The starting design was a 91-residue minibinder modelled against a YhcH/YjgK/YiaL family protein. Two of its helices lay against a surface of strands and loops, with the second helix supplying most of the contacts.

Target sequence: MILDLLSNAQLYYNQGPLFTKAFEYLSQTDFSKVEKGKYELDGQNLFAIVNEYDTVSPDNEQMESHKKYIDIQYIVAGAERIGHDFLKTQTPSQAYDNEKDFMLWGEKPSFFSVLQQGMFAVFFPHDLHMPNIKIDAPAYVKKVVIKVAVQ

Starting sequence: SRERIRREYERQLREIEEAQADSEEAFLEARAQHEEKVAEVGEEAETDKPVREWLEDQTDRYERAESSYHQRQENLARQRRELDAAYRAAQ

Structure prediction before any mutation:
Amino acid sequence: MILDLLSNAQLYYNQGPLFTKAFEYLSQTDFSKVEKGKYELDGQNLFAIVNEYDTVSPDNEQMESHKKYIDIQYIVAGAERIGHDFLKTQTPSQAYDNEKDFMLWGEKPSFFSVLQQGMFAVFFPHDLHMPNIKIDAPAYVKKVVIKVAVQ
Amino acid sequence: SRERIRREYERQLREIEEAQADSEEAFLEARAQHEEKVAEVGEEAETDKPVREWLEDQTDRYERAESSYHQRQENLARQRRELDAAYRAAQ
């Protein structure tokens, strides 16, 4: 897992050209002019999901993970909590869905981070995460999720 | 003591009932938010691929939360039955 400011993204360019392209897209785009939607950046290898939503209670949420794609989650506006755990000996609460690239985990997160405007998190396949969680009350968030194909 | 056992039972029962209520409140909030998204962009999603794919992802996320809510309510109901049985056995 990585948690950092977009202004520090150059530290992670050595992860590969798709990471560099992802961070350049985030840096160069005025997201106040981009509608919610799913946008291809490099075919199936790199795409963005521009999200807008109100944050939710963690009470009914489960942690998730992905096998085909790495997540780069960047906060454009607002703030949220993300719950975290490391994959150890847990058993999925929902088996891997190959079409949606998605697994669920029933355990509560071991800790939460707070992501604010200008921050991003990177979730690799074994990083369990519970995003979109309210800090206090439900609040508006605009977030970009970049899906980076595992090489 | 039997009074300590009864007070512990009542404490755990209240925790289960509070968890059920909190879970229901969270679900109703999530459902209202999802209905708002569908109302806001439903027509646009029919003709705009980026918006349609976005709404499909949001719907999948909501359906997972709905499924998790029902599973959580079933698990809490089971915990209550187990608590009641343990209390009865301690009488």

All structures here were computed, and every statement about binding is a prediction from a modelled interface rather than a measurement.

On the strands, binder Pro50 made a backbone hydrogen bond with target Lys38, while binder Trp54 rested on target Lys36 and Gly37. Farther along the second helix, binder Asp60 and Arg61 formed salt bridges with target Lys100 and Glu64, respectively. Binder Ser23, Ser68, Tyr69 and Arg72 gathered around the target loop carrying Asp59 and Asn60.

The first design put arginine in place of Glu40 and histidine in place of Arg64, and it was predicted to bind worse than the start. Binder Glu40 had formed a salt bridge with target Lys36, whereas arginine set a positive charge beside that lysine. Histidine kept the contact with target Phe102 and added Leu104. Charge repulsion seemed the likelier cause, although the edits were not separated.

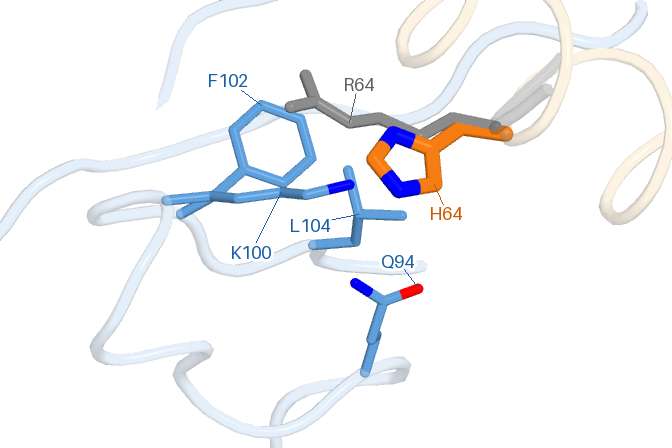
Histidine in place of binder Arg64 near target Phe102 and Leu104, with the old side chain gray, the new one orange and target residues blue. Throughout, dashed lines are the polar contacts of just the one model drawn; the description keeps to bonds found in a majority of the models.

With alanine in place of Ser23 and tyrosine in place of Trp54, predicted binding was weaker. Alanine kept the backbone hydrogen bond to target Asn60 but lacked the hydroxyl for the side-chain one. Tyrosine still covered target Lys36 and Gly37 and leaned on Asn51, but it traded tryptophan's hydrogen bonds to the Val50 backbone and Asn51 for one to the Glu52 backbone. Either loss could have mattered.

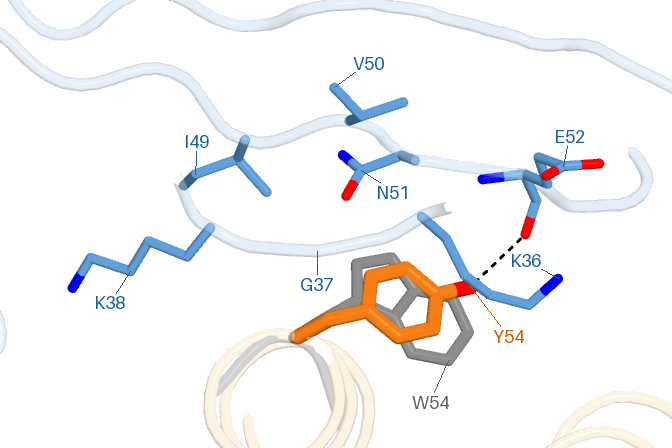
Tyrosine in place of binder Trp54, with target Lys36, Gly37, Val50, Asn51 and Glu52.

Glutamine in place of Trp54, together with serine in place of Asp60, ranked lower. Glutamine preserved the hydrogen bond to the backbone of target Val50 but gave up the bond to Asn51 and the ring's packing against Lys36 and Gly37. Serine, short and uncharged, lost the salt bridge to target Lys100. Binder Glu40 and Val41 also let go of target Lys36, so the cost may have been spread over several sites.

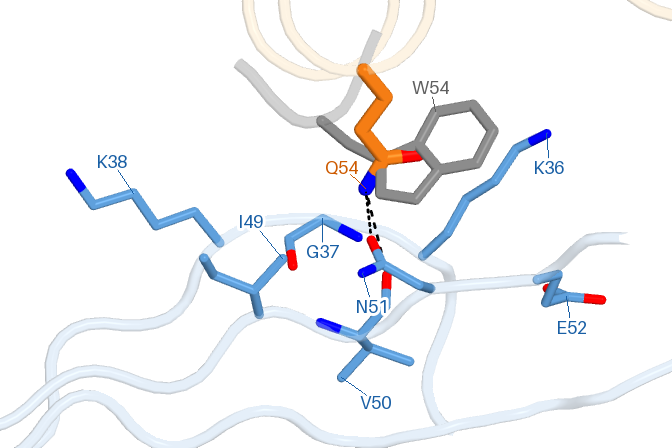
Glutamine in place of binder Trp54, with target Lys36, Gly37, Val50 and Asn51.

Arginine in place of Gln71 left predicted binding about the same. Both side chains only grazed target Gln62, so there was little to lose or gain. The starting design remained the parent sequence.

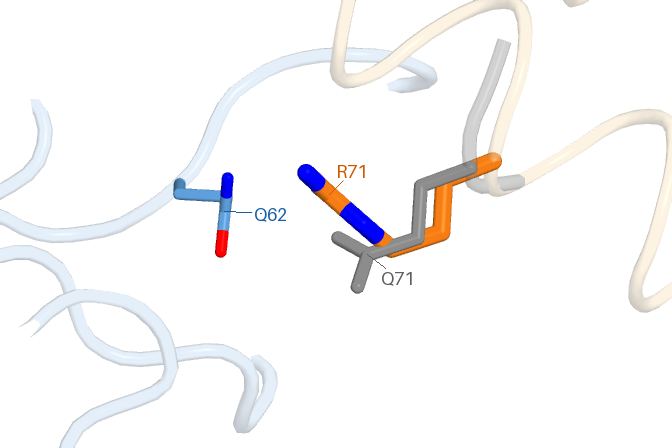
Arginine in place of binder Gln71, beside target Gln62.

The next design combined serine in place of Ala65 with arginine in place of Gln71, and it was predicted to bind better. Alanine had hardly reached target Glu61, but the serine hydroxyl made a hydrogen bond to it. Elsewhere, binder Arg64 picked up target Leu104, and binder Arg72 lost its bond to the backbone of target Asp59. Since the arginine edit alone had been neutral, serine probably supplied the gain. Both edits were carried into the parent sequence.

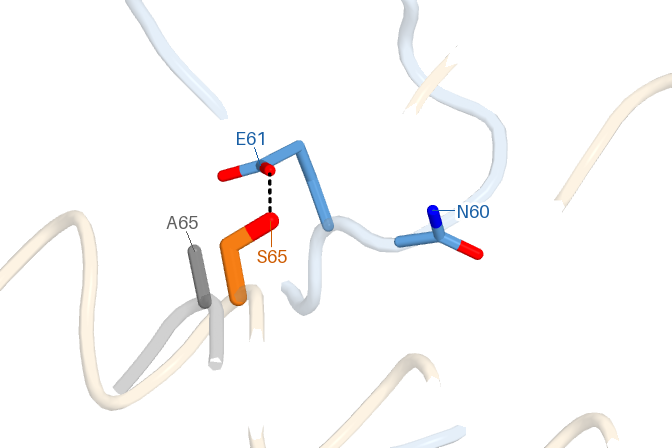
Serine in place of binder Ala65, beside target Asn60 and Glu61.

Tryptophan in place of Asp60 and glutamate in place of Arg64 had a large negative predicted effect. In the parent sequence, these positions paired with target Lys100 and lay against target Phe102 and Leu104. The variant could not be placed reliably on the target, so its contacts were unknown. Losing a salt bridge while adding bulk and bringing a carboxylate toward hydrophobic residues was a plausible explanation, but no more than that.

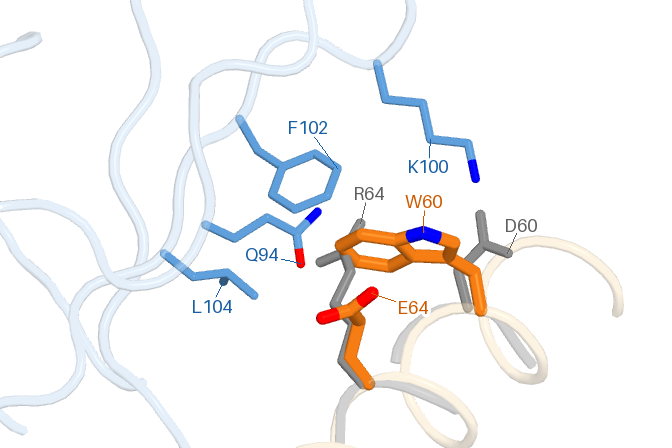
Tryptophan in place of binder Asp60 and glutamate in place of binder Arg64, laid onto the earlier design's pose near target Lys100, Phe102 and Leu104.

A design with asparagine in place of Tyr69 ranked far lower. Asparagine still lay against target Asn60, as tyrosine had, and binder Ser68 and Arg72 even gained contacts with that loop. The contacts therefore did not explain the drop, though the broad aromatic ring may have covered the loop better than a small amide could.

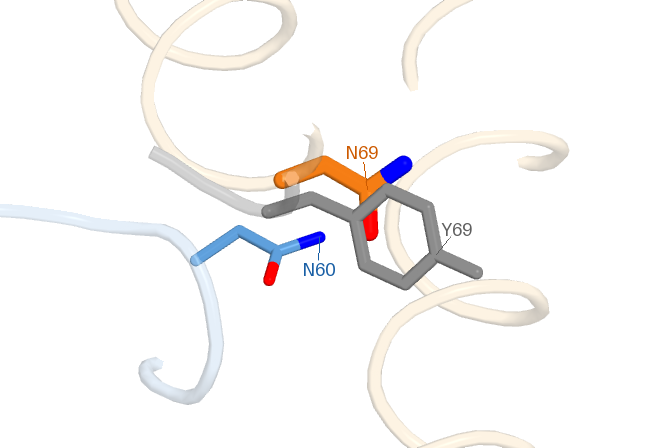
Asparagine in place of binder Tyr69, beside target Asn60.

Threonine in place of Arg61 and alanine in place of Ser65 were predicted to weaken binding greatly. The salt bridge to target Glu64 and the hydrogen bond to target Glu61 both disappeared, and neither replacement kept a consistent hold on the target. Two acidic side chains had thus lost their binder partners at once, which probably accounted for the size of the effect.

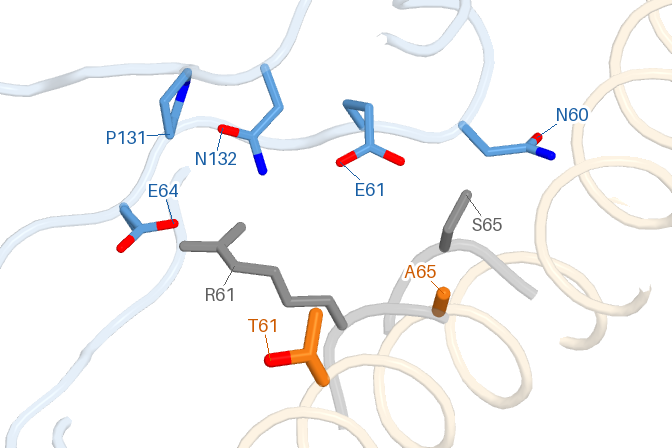
Threonine in place of binder Arg61 and alanine in place of binder Ser65, with target Glu61, Glu64, Pro131 and Asn132.

With glutamate in place of Ser68, predicted binding was much weaker. Serine had hydrogen-bonded to the backbone of target Asn60 and touched Gln62. Glutamate lay against both and hydrogen-bonded to Gln62, but lost the backbone bond. A longer, negatively charged side chain may have been a poor fit so close to a loop that already carried target Asp59 and Glu61.

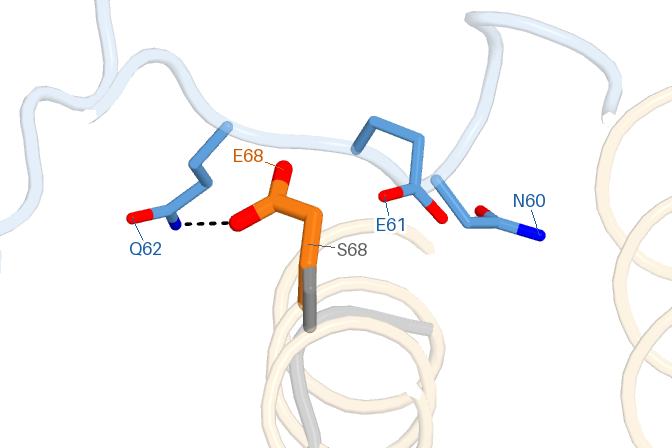
Glutamate in place of binder Ser68, with target Asn60, Glu61 and Gln62.

Leucine in place of Phe27 and tyrosine in place of Asp57 made essentially no difference to the ranking. Binder position 27 only brushed target Asn60 with either side chain. Tyrosine reached target Ile49, where aspartate had had no lasting partner, but binder Trp54 lost its packing against target Asn51, and binder Arg64 slipped off target Leu104. Gains and losses may have cancelled, and neither edit was kept.

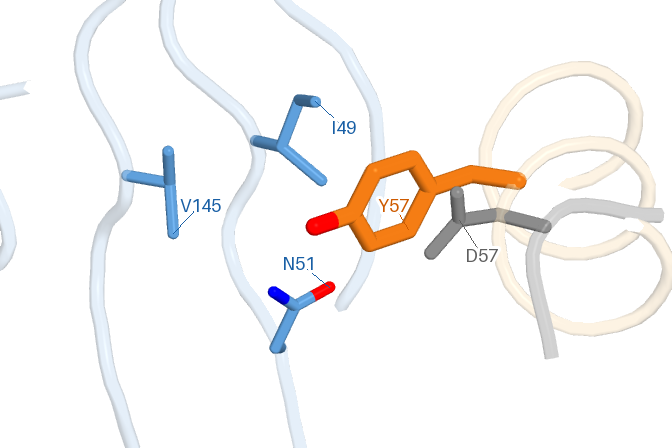
Tyrosine in place of binder Asp57, with target Ile49, Asn51 and Val145.

Leucine in place of Val51, paired with alanine in place of Arg64, was predicted to strengthen binding. Valine had made no sustained contact, whereas the longer leucine reached target Lys36, whose hydrocarbon stem can serve as a packing surface. Alanine gave up most of arginine's contact with target Phe102 and Leu104. Meanwhile, binder Gln33, Ser68 and Arg72 gained hydrogen bonds to target Asp54, Gln62 and Asp59, respectively. The benefit could have come from the new packing, from room for the helix to settle, or from both. This design became the parent sequence.

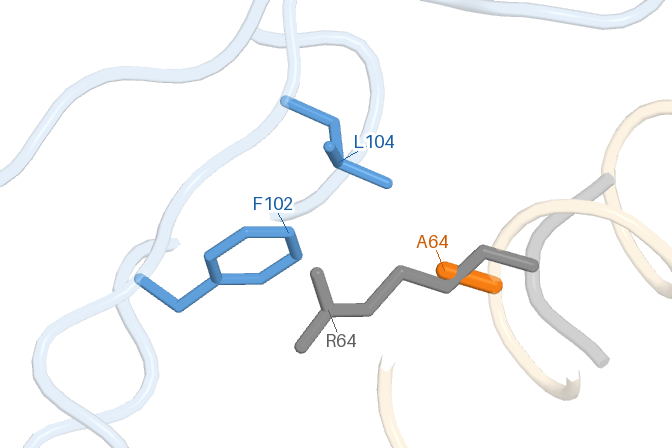
Alanine in place of binder Arg64, beside target Phe102 and Leu104.

The design carrying arginine in place of Asp22 and alanine in place of Ser65 was predicted to bind far worse. Arginine turned a like-charge encounter with target Asp59 into a salt bridge, which would ordinarily look helpful. Alanine, however, removed the hydrogen bond to target Glu61. That loss fitted the earlier results at binder position 65, although a cost from the arginine could not be excluded.

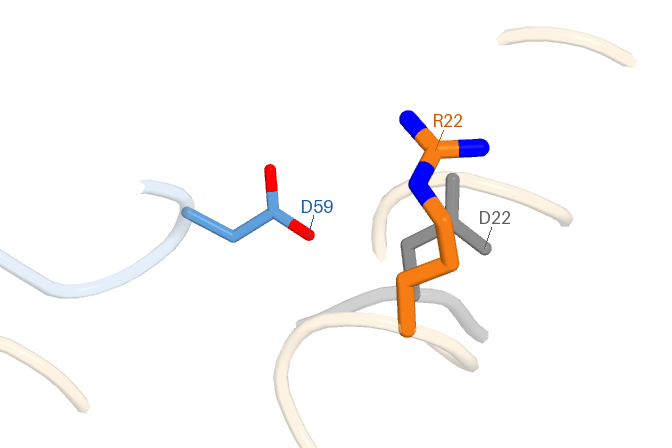
Arginine in place of binder Asp22, beside target Asp59.

For aspartate in place of Glu40 and glutamine in place of Glu53, the predicted effect was strongly negative. Aspartate retained the salt bridge to target Lys36, and glutamine still rested on target Lys38, so the contacts offered no clear explanation. A shorter reach toward one lysine and the loss of negative charge beside the other may have mattered.

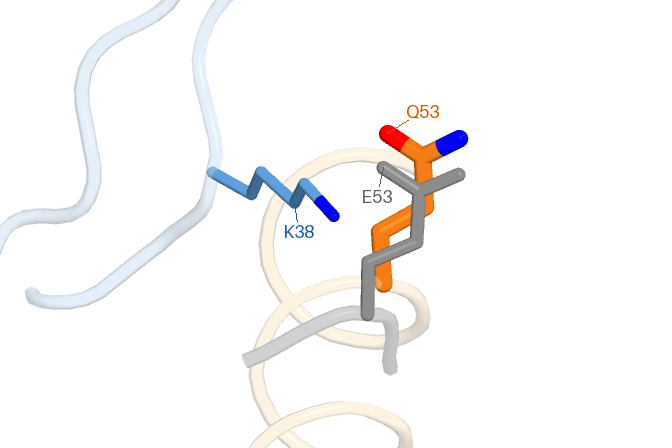
Glutamine in place of binder Glu53, beside target Lys38.

Proline in place of Arg61 ranked far below the parent sequence. Arginine had supplied the salt bridge to target Glu64, and the variant yielded no trustworthy bound arrangement. Proline cannot form that bridge, and it lacks the backbone amide hydrogen that a helix relies on, so it may also have distorted the main binding helix.

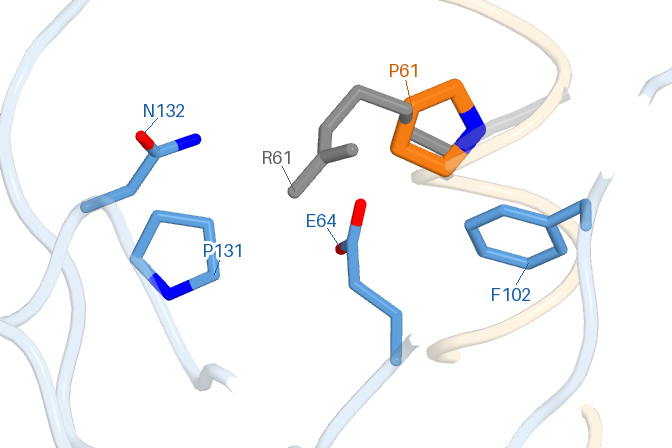
Proline in place of binder Arg61, laid onto the earlier design's pose near target Glu64, Phe102, Pro131 and Asn132.

Asparagine in place of both Ser23 and Arg72 gave weaker predicted binding. Serine had hydrogen-bonded to target Asn60 and arginine to the backbone of target Asp59, whereas the asparagines scarcely met either residue. Removing arginine also ended a like-charge approach to target Lys108, but that relief apparently did not make up for the looser grip on the loop.

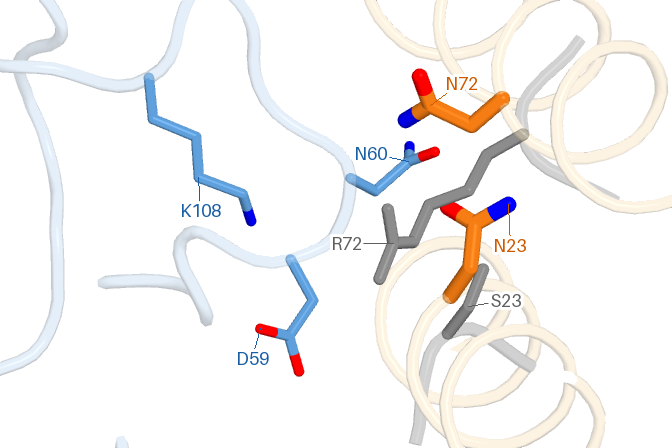
Asparagine in place of binder Ser23 and Arg72, with target Asp59, Asn60 and Lys108.

A design with glycine in place of Ser68 ranked higher. Serine's hydrogen bonds to target Asn60 and Gln62 were lost, and glycine itself made little contact. The gains appeared nearby: binder Glu63 formed a salt bridge with target Lys100, and binder Ala64 made a backbone hydrogen bond to target Gln62 and settled against target Leu104. Removing the side chain may have let the helix sit closer, a reading that also fitted the poor result with glutamate here. The edit was kept.

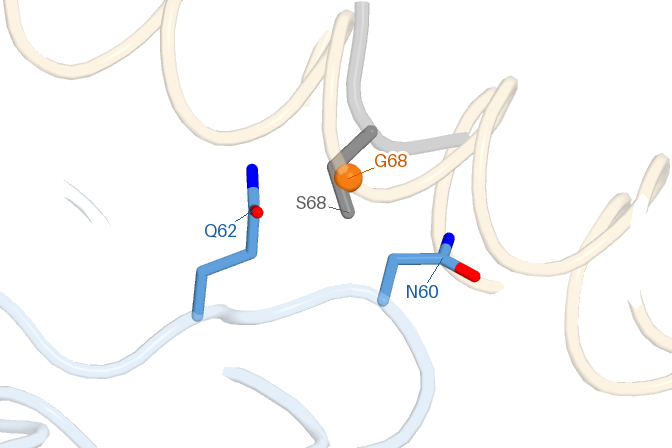
Glycine in place of binder Ser68, beside target Asn60 and Gln62.

That design was the best of the series, with a confidently modelled interface and much stronger predicted binding than the start. It carried leucine in place of Val51, alanine in place of Arg64, serine in place of Ala65, glycine in place of Ser68 and arginine in place of Gln71. In this complex, binder Arg71 lay against target Ser93 and Gly106, and binder Ser67 hydrogen-bonded to target Gln62.

Final sequence: SRERIRREYERQLREIEEAQADSEEAFLEARAQHEEKVAEVGEEAETDKPLREWLEDQTDRYEASESGYHRRQENLARQRRELDAAYRAAQ

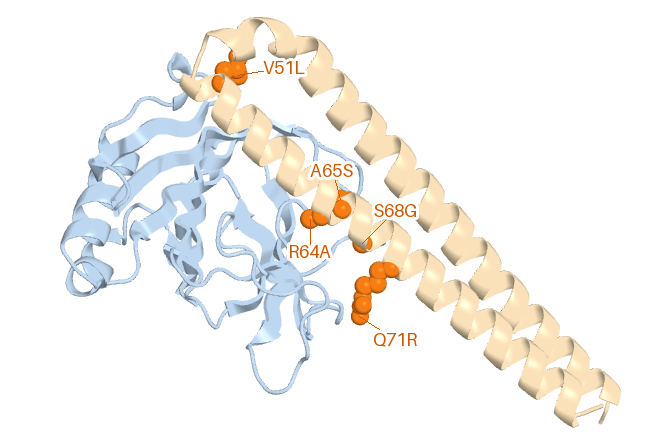
The whole final complex, with the target pale blue, the binder pale orange and the side chains that differ from the start as orange spheres.

On the target's strands, the predictions favored a binder with tryptophan at position 54, combining a broad ring with hydrogen bonds to target Val50 and Asn51. Around target Lys36 and Lys38, they favored leucine at binder position 51 and glutamates at 40 and 53. Along the second helix, the preferred polar partners were binder Asp60 for target Lys100, binder Arg61 for target Glu64 and binder Ser65 for target Glu61. Many of these preferences rested on paired edits, so their individual weights remained uncertain.

Near the target loop from Asp59 to Gln62, the predictions favored glycine at binder position 68, tyrosine at 69 and, less certainly, serine at 23 and alanine at 64. They argued against a positive charge facing target Lys36, a long acidic side chain at binder position 68, proline within the binding helix, and edits that left target Glu61 or Glu64 without a partner.